Replacing side chains in a nanobody against the toxin RelE

An asparagine on a helix near the start of RelE sits between a positively charged lysine and a negatively charged aspartate, with a short strand close by. This surface of the target, an addiction module toxin from an unclassified Quinella, was the site for a designed nanobody. All structures and binding outcomes here were computed, not measured.

Target sequence: MQIIPTKKFNDDVEFYIRKKKFLKIHADIKTVTDELEKGNFVGDRLEGLDLPENTAAYKVLVANSSANVGKSHGFRLIYYLAIADEIYLLAIYSKKDDIRVVSDKRIEQLIEILLRPEEE

Starting nanobody: QVQLQESGGGSVQAGGSLKLSCAASGRSLDTYDMGWFRQAPGQDREFVATILWFGSTYYADSVKGRFTISRDNAKNTGYLQMNSLKPEDTAVYYCAAADGGNLRRPRRAQYWGQGTQVTVSS

Predicted structure:
């Protein structure tokens, strides 16, 4: 399995590092990516999304070690299992940041951007 | 703006080892992936290795088991340990960085170093 972080995901992480000072977020994320690299698709499959056949989106609960909170009050990490053994990290948000919660519509938009042909 | 500067290149006999460094300046690369590419004369630039900002690593098949990519975010620096070098490893090695996307393709790199020559003799 190949993990591919998106710019949106990296912008989210930078916000939490720079603005919220969650300096351990890289280790928290690694708890998820280690499982994904083994082929263990942790978290809950998101149902009702308009996605290509044989693909899926997931939401996984992640501890926030910097804030000393467990998975239920920590981060939500959204990832997309594409064809060809590629896993795209789409977004991450803290449960305590209601305004940063990523909607199903936004998830579909993020995936649509990934599926656009590359320009030369 | 990010500036990347490679170092550690040189000449070595087959079977030898070299360690390349890629120092970044201008900004922290905390959420950037770092990678190494190489280009032999008359060839296209080819992927060697990528390390994601959270530590996951990926290698070209031709270097797996011989090369190890690493990074030190506190020093804003990436490394490529090259062991069991072969004459076919002779190339200019380029450091690259990207903020997302698949940093296995030269087109995906946002920043490039100037390159460091590695020469492996028989």
């Amino acid at each position: 399995m190949q993990i591919i972080p998106t710019k949106k995901f990296n912008d989210d992480v930078e916000f939490y590092i720079r603005k919220k000072k969650f300096l351990k977020i890289h280790a928290d994320i690694k708890t998820v990516t280690d499982e994904l690299e083994k082929g263990n698709f942790v978290g809950d499959r998101l149902e009702g999304l308009d996605l290509p056949e044989n693909t899926a989106a997931y939401k996984v609960l992640v501890a926030n070690s910097s804030a000393n909170v467990g998975k239920s009050h920590g981060f939500r990490l959204i990832y997309y299992l594409a064809i060809a053994d590629e896993i795209y990290l789409l977004a991450i948000y803290s449960k305590k940041d209601d305004i940063r919660v990523v909607s199903d519509k936004r998830i579909e938009q993020l995936i649509e951007i990934l599926l656009r042909p590359e320009e030369e | 703006q990010v500036q990347l500067q490679e170092s550690g290149g040189g000449s070595v006999q087959a079977g030898g080892s070299l360690k390349l460094s890629c120092a970044a300046s201008g900004r922290s690369l905390d959420t950037y992936d770092m990678g190494w590419f190489r280009q032999a004369p008359g060839q296209d630039r080819e992927f060697v290795a990528t390390i994601l900002w959270f530590g996951s690593t990926y290698y070209a098949d031709s270097v797996k088991g011989r090369f190890t990519i690493s990074r030190d975010n506190a020093k804003n620096t990436g490394y490529l340990q090259m062991n069991s070098l072969k004459p076919e490893d002779t190339a200019v090695y380029y450091c690259a960085a990207a903020d997302g996307g698949n940093l296995r393709r030269p087109r995906r790199a946002q920043y490039w170093g100037q390159g460091t020559q590695v020469t492996v003799s028989s």

Numbering runs sequentially along each chain, without an antibody scheme. Each mutant was made from the best design so far, called the template, and compared with it. Replaced residues belong to the nanobody, and the partners they touch belong to the target.

The first mutant was S28Q/Y58N/D99T. Ser28 had no steady partner, while Tyr58 lay against Gln2 and hydrogen-bonded to Glu37 and the Ile3 backbone. Asp99 formed a salt bridge with Lys7 and a hydrogen bond with Asn10. The combination was predicted to weaken affinity greatly, and no reliable pose emerged. Two polar anchors had changed together, so neither could be singled out.

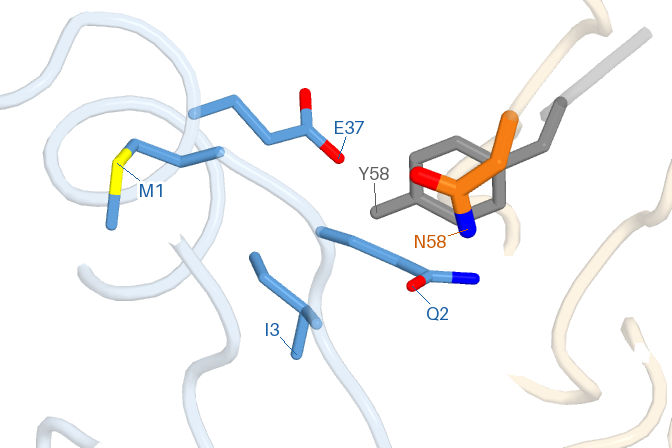
Y58N near target Gln2, Ile3 and Glu37, with the old side chain gray, the new one orange and target residues blue. Only one of the repeated predictions is pictured each time, with dashes for its possible hydrogen bonds; the discussion ignores those that don't recur across predictions.

In L52F/R107Y/R108Y, the original Leu52 rested on Ile3 and Pro5, Arg107 grazed Glu118 and Glu119, and Arg108 paired with Glu118. Predicted affinity was far lower, with no dependable pose. Crowding at position 52 or lost positive charge near the glutamates could have been responsible.

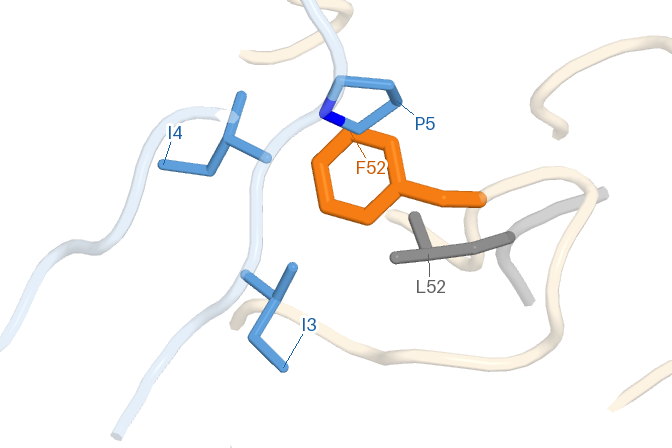
L52F beside target Ile3, Ile4 and Pro5.

W53Y/N102V/R107N came next. Trp53 contacted Phe9, Val13, His26 and Ile29 and hydrogen-bonded to Asn10. Asn102 touched Ile4 and bonded to Gln2, while Arg107 was peripheral. Under this mutant, the modelled interaction was favoured, and it became the template. Tyr53 kept the Asn10 bond and lay against Pro5, Asn10, Val13 and His26. Val102 retained Ile4, and Asn107 had no steady partner. Nanobody Asp30 and Asn73 gained hydrogen bonds to target His26. The smaller ring may have seated better, but no replacement could be credited alone.

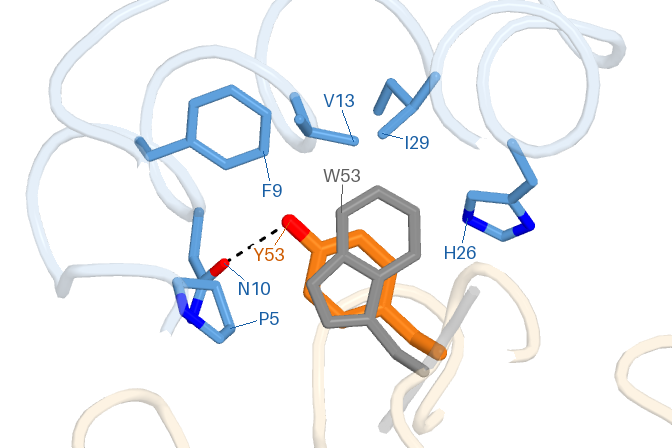
W53Y among target Pro5, Phe9, Asn10, Val13, His26 and Ile29.

Y53F removed the hydroxyl from the tyrosine bonded to Asn10. This was predicted to weaken affinity sharply. Phenylalanine kept the packing and added Phe9, but could not make the hydrogen bond, and nanobody Asn73 lost its bond to target His26. The hydroxyl probably mattered, although the contacts did not explain so large a drop.

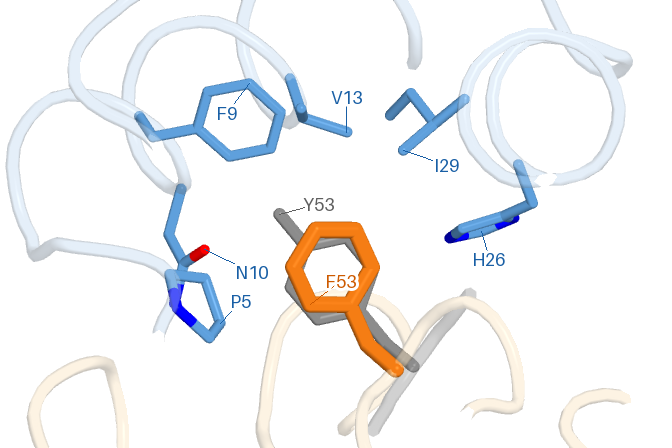
Y53F among target Pro5, Phe9, Asn10, Val13 and His26.

V102N restored asparagine where valine rested on Ile4. Predicted affinity was far higher, and this mutant became the template, retaining Tyr53 and Asn107. Asn102 also lay on Ile4, and nanobody Asn107 gained a hydrogen bond to target Glu118, while Tyr53 lost contact with target Val13. A polar side chain may have suited this spot near target Gln2 and Glu86, though the contacts explained little of the gain.

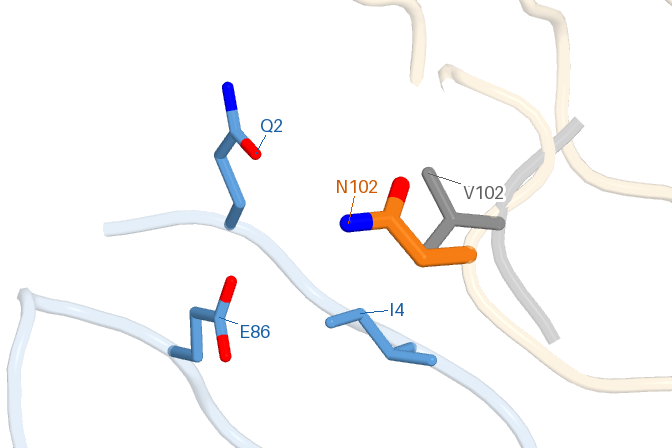
V102N near target Gln2, Ile4 and Glu86.

D99H/G101Y/N102L altered CDR3, the third binding loop. Asp99 held Lys7 and Asn10, Gly101 bonded backbone to backbone with Pro5, and Asn102 touched Ile4. The modelled interaction was strongly disfavoured. His99 lay against Asn10 and Asp11 without the salt bridge or hydrogen bond. Tyr101 kept the backbone bond and reached Leu114, while Leu102 had no steady partner. The new packing apparently could not make up for what was lost.

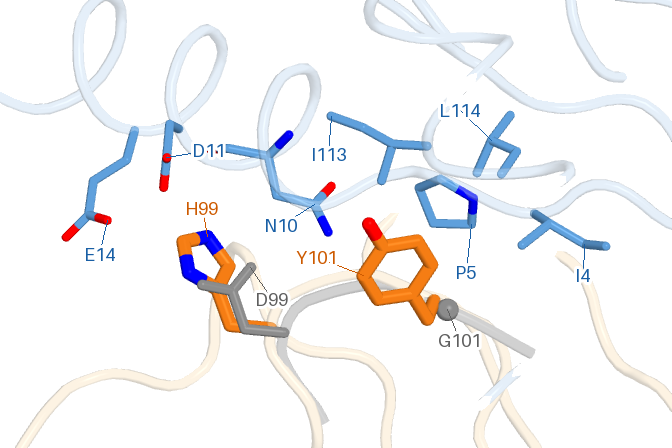
D99H and G101Y near target Pro5, Asn10, Asp11 and Leu114.

In G100S/R104G/R105Y, the original Gly100 skimmed the stretch from Pro5 to Asn10, Arg104 leaned on and bonded to Gln2, and Arg105 brushed Glu86. The replacements were predicted to weaken affinity severely, leaving no trustworthy pose. Losing the Arg104 side chain or changing the loop's shape were possible causes.

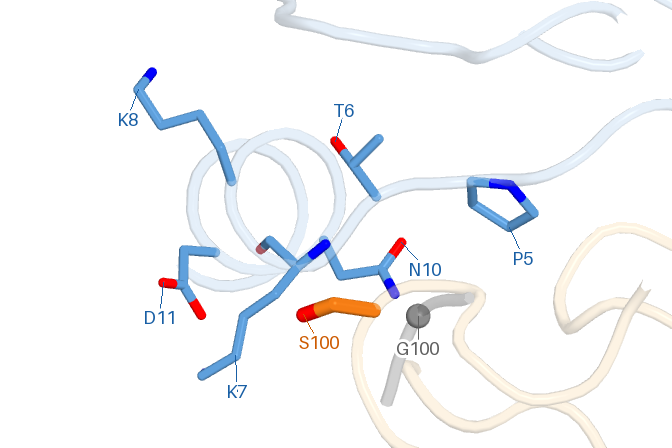
G100S laid onto the template's pose, near target Pro5, Thr6, Lys7 and Asn10.

D99L changed only the aspartate that engaged Lys7 and Asn10 while sitting near the like charge of Asp11. Predicted affinity was far lower, and the pose was uncertain. Leucine is similar in shape but can form neither polar link, suggesting that those links outweighed any repulsion from Asp11.

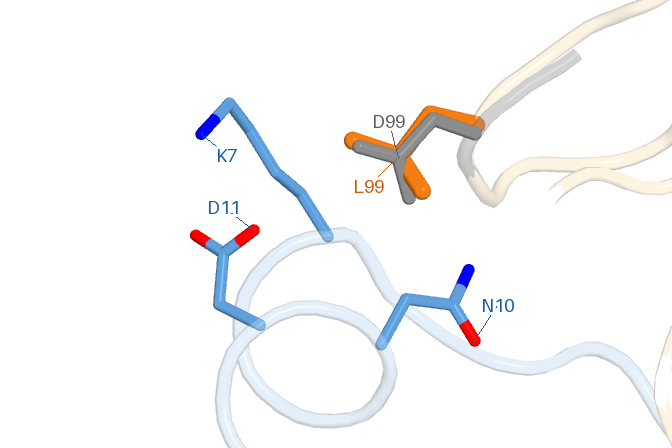
D99L near target Lys7, Asn10 and Asp11.

D30S/Y53W/Y58L replaced Asp30, which paired with Arg18 and bonded through its backbone to His26, along with the tyrosines bonded to Asn10 and to Ile3 and Glu37. The interaction was predicted to be heavily disfavoured, with no settled pose. Tryptophan had been accommodated in the starting design, so the polar groups lost at 30 and 58 may have contributed.

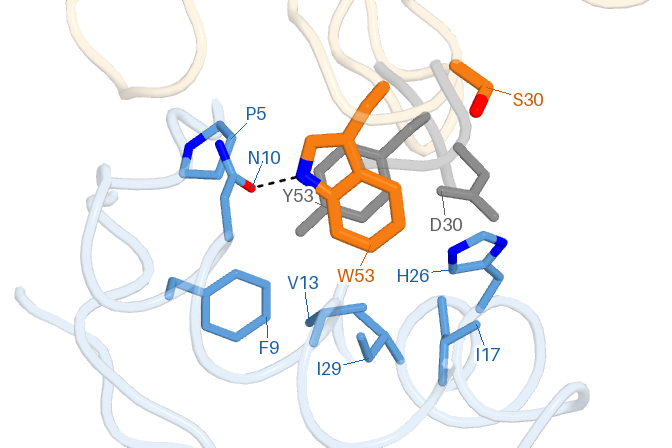
Y53W and D30S near target Asn10, Val13, Ile17 and His26.

Y53T shortened the residue touching Pro5, Asn10 and His26. It was predicted to weaken affinity. Thr53 reached only His26, and nanobody Asp99 lost its bond to target Asn10, although nanobody Asp33 gained one. Threonine's hydroxyl was probably on too short a side chain to stand in for tyrosine's.

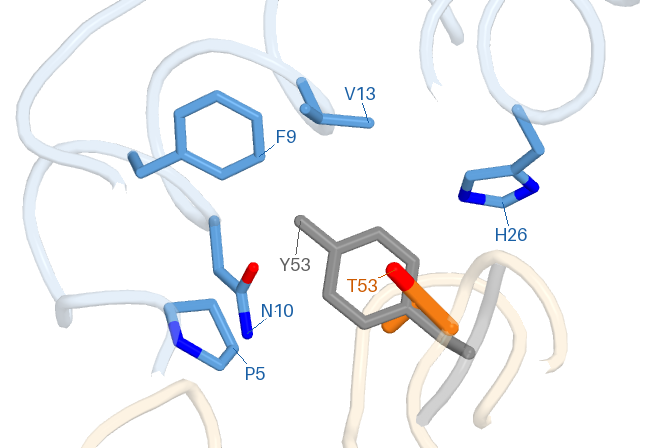
Y53T among target Pro5, Asn10 and His26.

Y53L put an aliphatic side chain at the same spot. Predicted affinity was lower. Leu53 lay against Pro5, Asn10, Val13 and His26 and made a backbone bond to His26, but neither it nor nanobody Asp99 bonded to target Asn10. Filling the space seemed insufficient without a polar group that reached Asn10. Why leucine and threonine cost less than phenylalanine remained unclear.

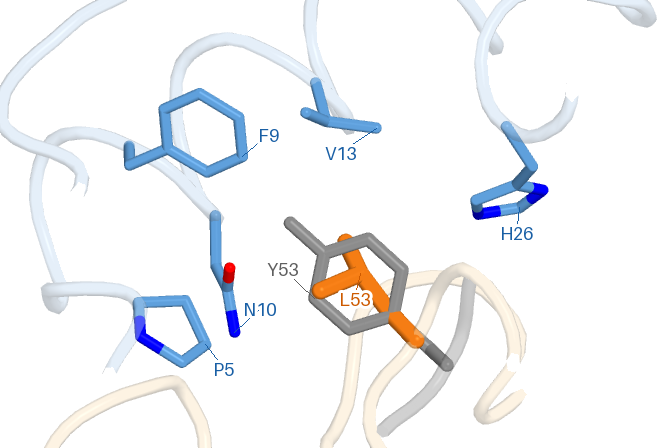
Y53L among target Pro5, Asn10, Val13 and His26.

In R27K/G55L/Y58W, the original Arg27 paired with Glu14, Gly55 grazed Lys30, and Tyr58 linked Ile3 and Glu37. The modelled interaction was strongly disfavoured, and no convincing pose was found. Lysine preserved the charge, so added bulk at 55 or 58 was a plausible but unproven cause.

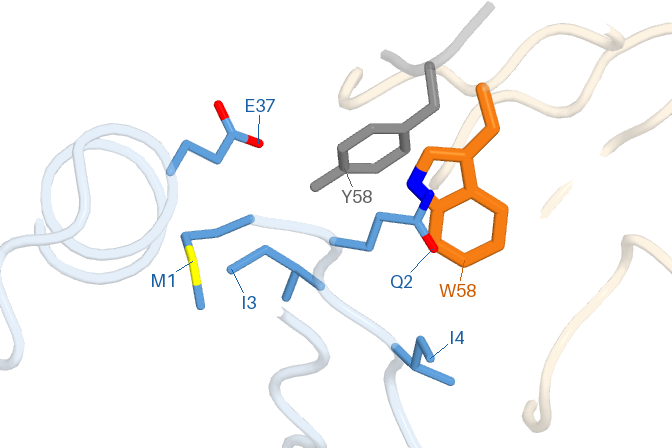
Y58W near target Gln2, Ile3 and Glu37.

D30Q/L52F/F54V changed the partner of Arg18 and both leucine and phenylalanine covering Ile3 and Pro5. Phe54 also reached His26, Ile29, Thr33 and Leu89. The set was predicted to weaken affinity greatly and gave no reliable pose. A larger residue at 52 probably could not fill the space vacated at 54, and the salt bridge was removed too.

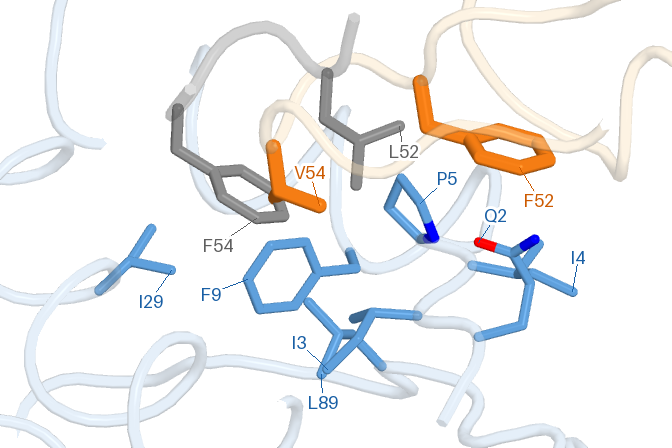
F54V and L52F near target Ile3, Pro5, Ile29 and Leu89.

S56K/Y58M/G101R replaced Ser56 and Tyr58, both bonded to Glu37, and Gly101, which met the Pro5 backbone. Predicted affinity was far lower, with the pose unresolved. Lysine might have paired with Glu37, but any such benefit apparently failed to offset lost hydroxyls or added bulk.

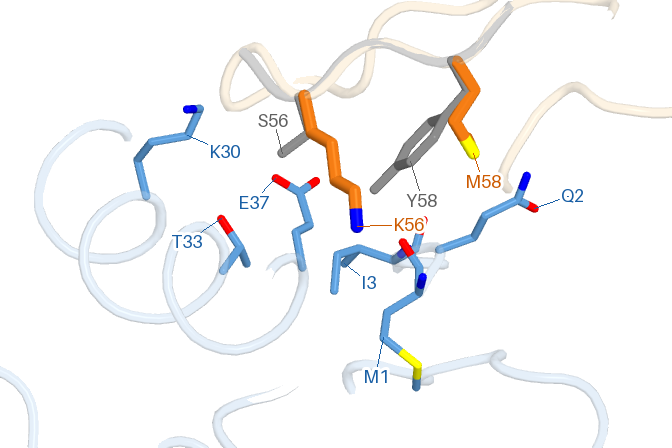
Y58M and S56K laid onto the template's pose, near target Ile3, Thr33 and Glu37.

F54Y added a hydroxyl to the ring nestled among Ile3, Pro5, Ile29 and Leu89. The interaction was predicted to be severely disfavoured, and no dependable pose resulted. This largely hydrophobic pocket probably lacked room or a bonding partner for the hydroxyl.

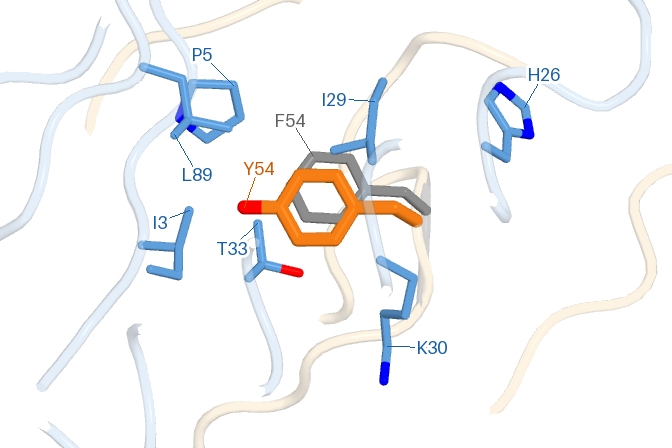
F54Y laid onto the template's pose, among target Ile3, Pro5, Ile29, Thr33 and Leu89.

S56W replaced the serine bonded to Glu37. It was predicted to weaken affinity sharply, again without a trustworthy pose. The large ring probably crowded the target helix while giving up the serine's hydrogen bond.

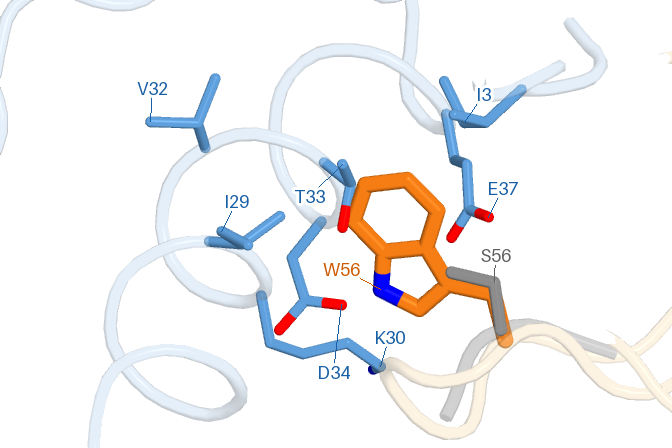
S56W laid onto the template's pose, near target Lys30, Thr33 and Glu37.

D30S changed only the aspartate that engaged Arg18 and His26. Predicted affinity was lower. Ser30 kept the backbone bond to His26 but lost the salt bridge, suggesting that the charge contributed without being needed to hold the pose.

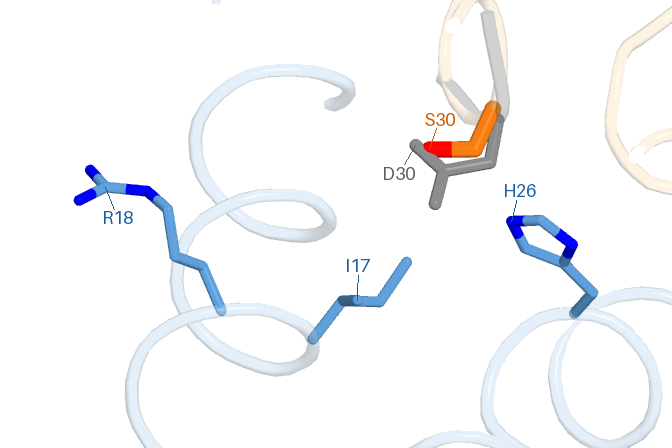
D30S near target Ile17, Arg18 and His26.

In G101N/N102Y/R108L, the original Gly101 bonded to Pro5, Asn102 touched Ile4, and Arg108 only brushed Glu118. The modelled interaction was heavily disfavoured, with no settled pose. Larger residues may have disturbed the loop's fit along the target strand, though the replacements were not separated.

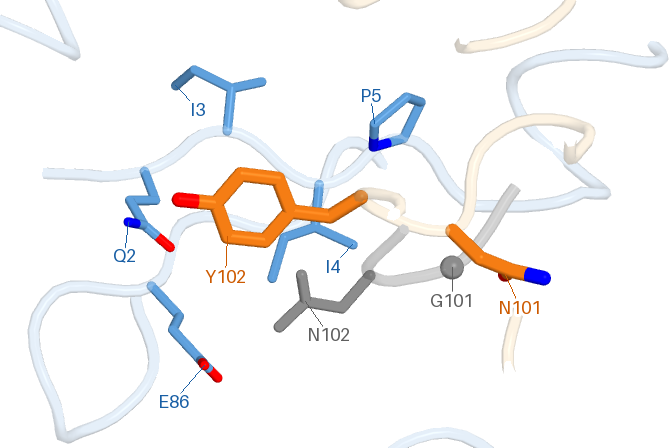
N102Y and G101N laid onto the template's pose, near target Gln2, Ile4 and Pro5.

The best design overall was the template reached with V102N. It differed from the start by W53Y/R107N, had far better predicted affinity, and was modelled with a confident interface.

Final nanobody: QVQLQESGGGSVQAGGSLKLSCAASGRSLDTYDMGWFRQAPGQDREFVATILYFGSTYYADSVKGRFTISRDNAKNTGYLQMNSLKPEDTAVYYCAAADGGNLRRPNRAQYWGQGTQVTVSS

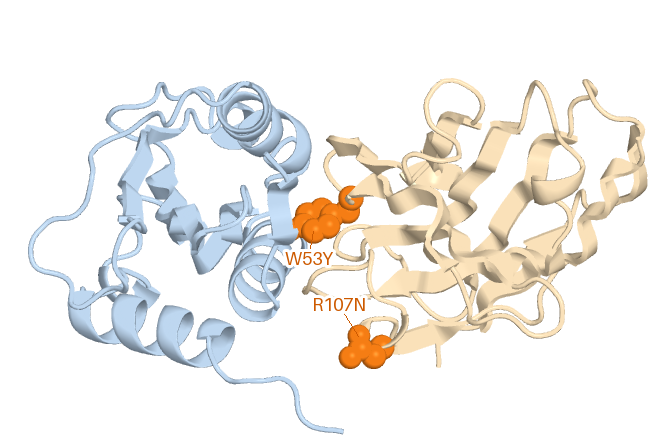
The final complex, with the target pale blue, the nanobody pale orange and side chains differing from the start as orange spheres.

For this target, the predictions favour hydrophobic packing surrounded by well-placed polar groups. Nanobody Phe54 belongs in the pocket by target Ile3, Pro5, Ile29 and Leu89, with Leu52 alongside. Position 53 prefers tyrosine, which both packs and bonds to target Asn10. Aspartates at 99 and 30 suit target Lys7 and Arg18, a small polar residue at 56 suits target Glu37, and asparagine is preferred to valine at 102. Nanobody Arg27, Tyr58, Gly101 and Arg104 also carry contacts worth keeping, although they were changed only in combinations. The predictions argue against a hydroxyl on the ring at 54, phenylalanine, leucine or threonine at 53, a bulky ring at 56, and neutralising either aspartate.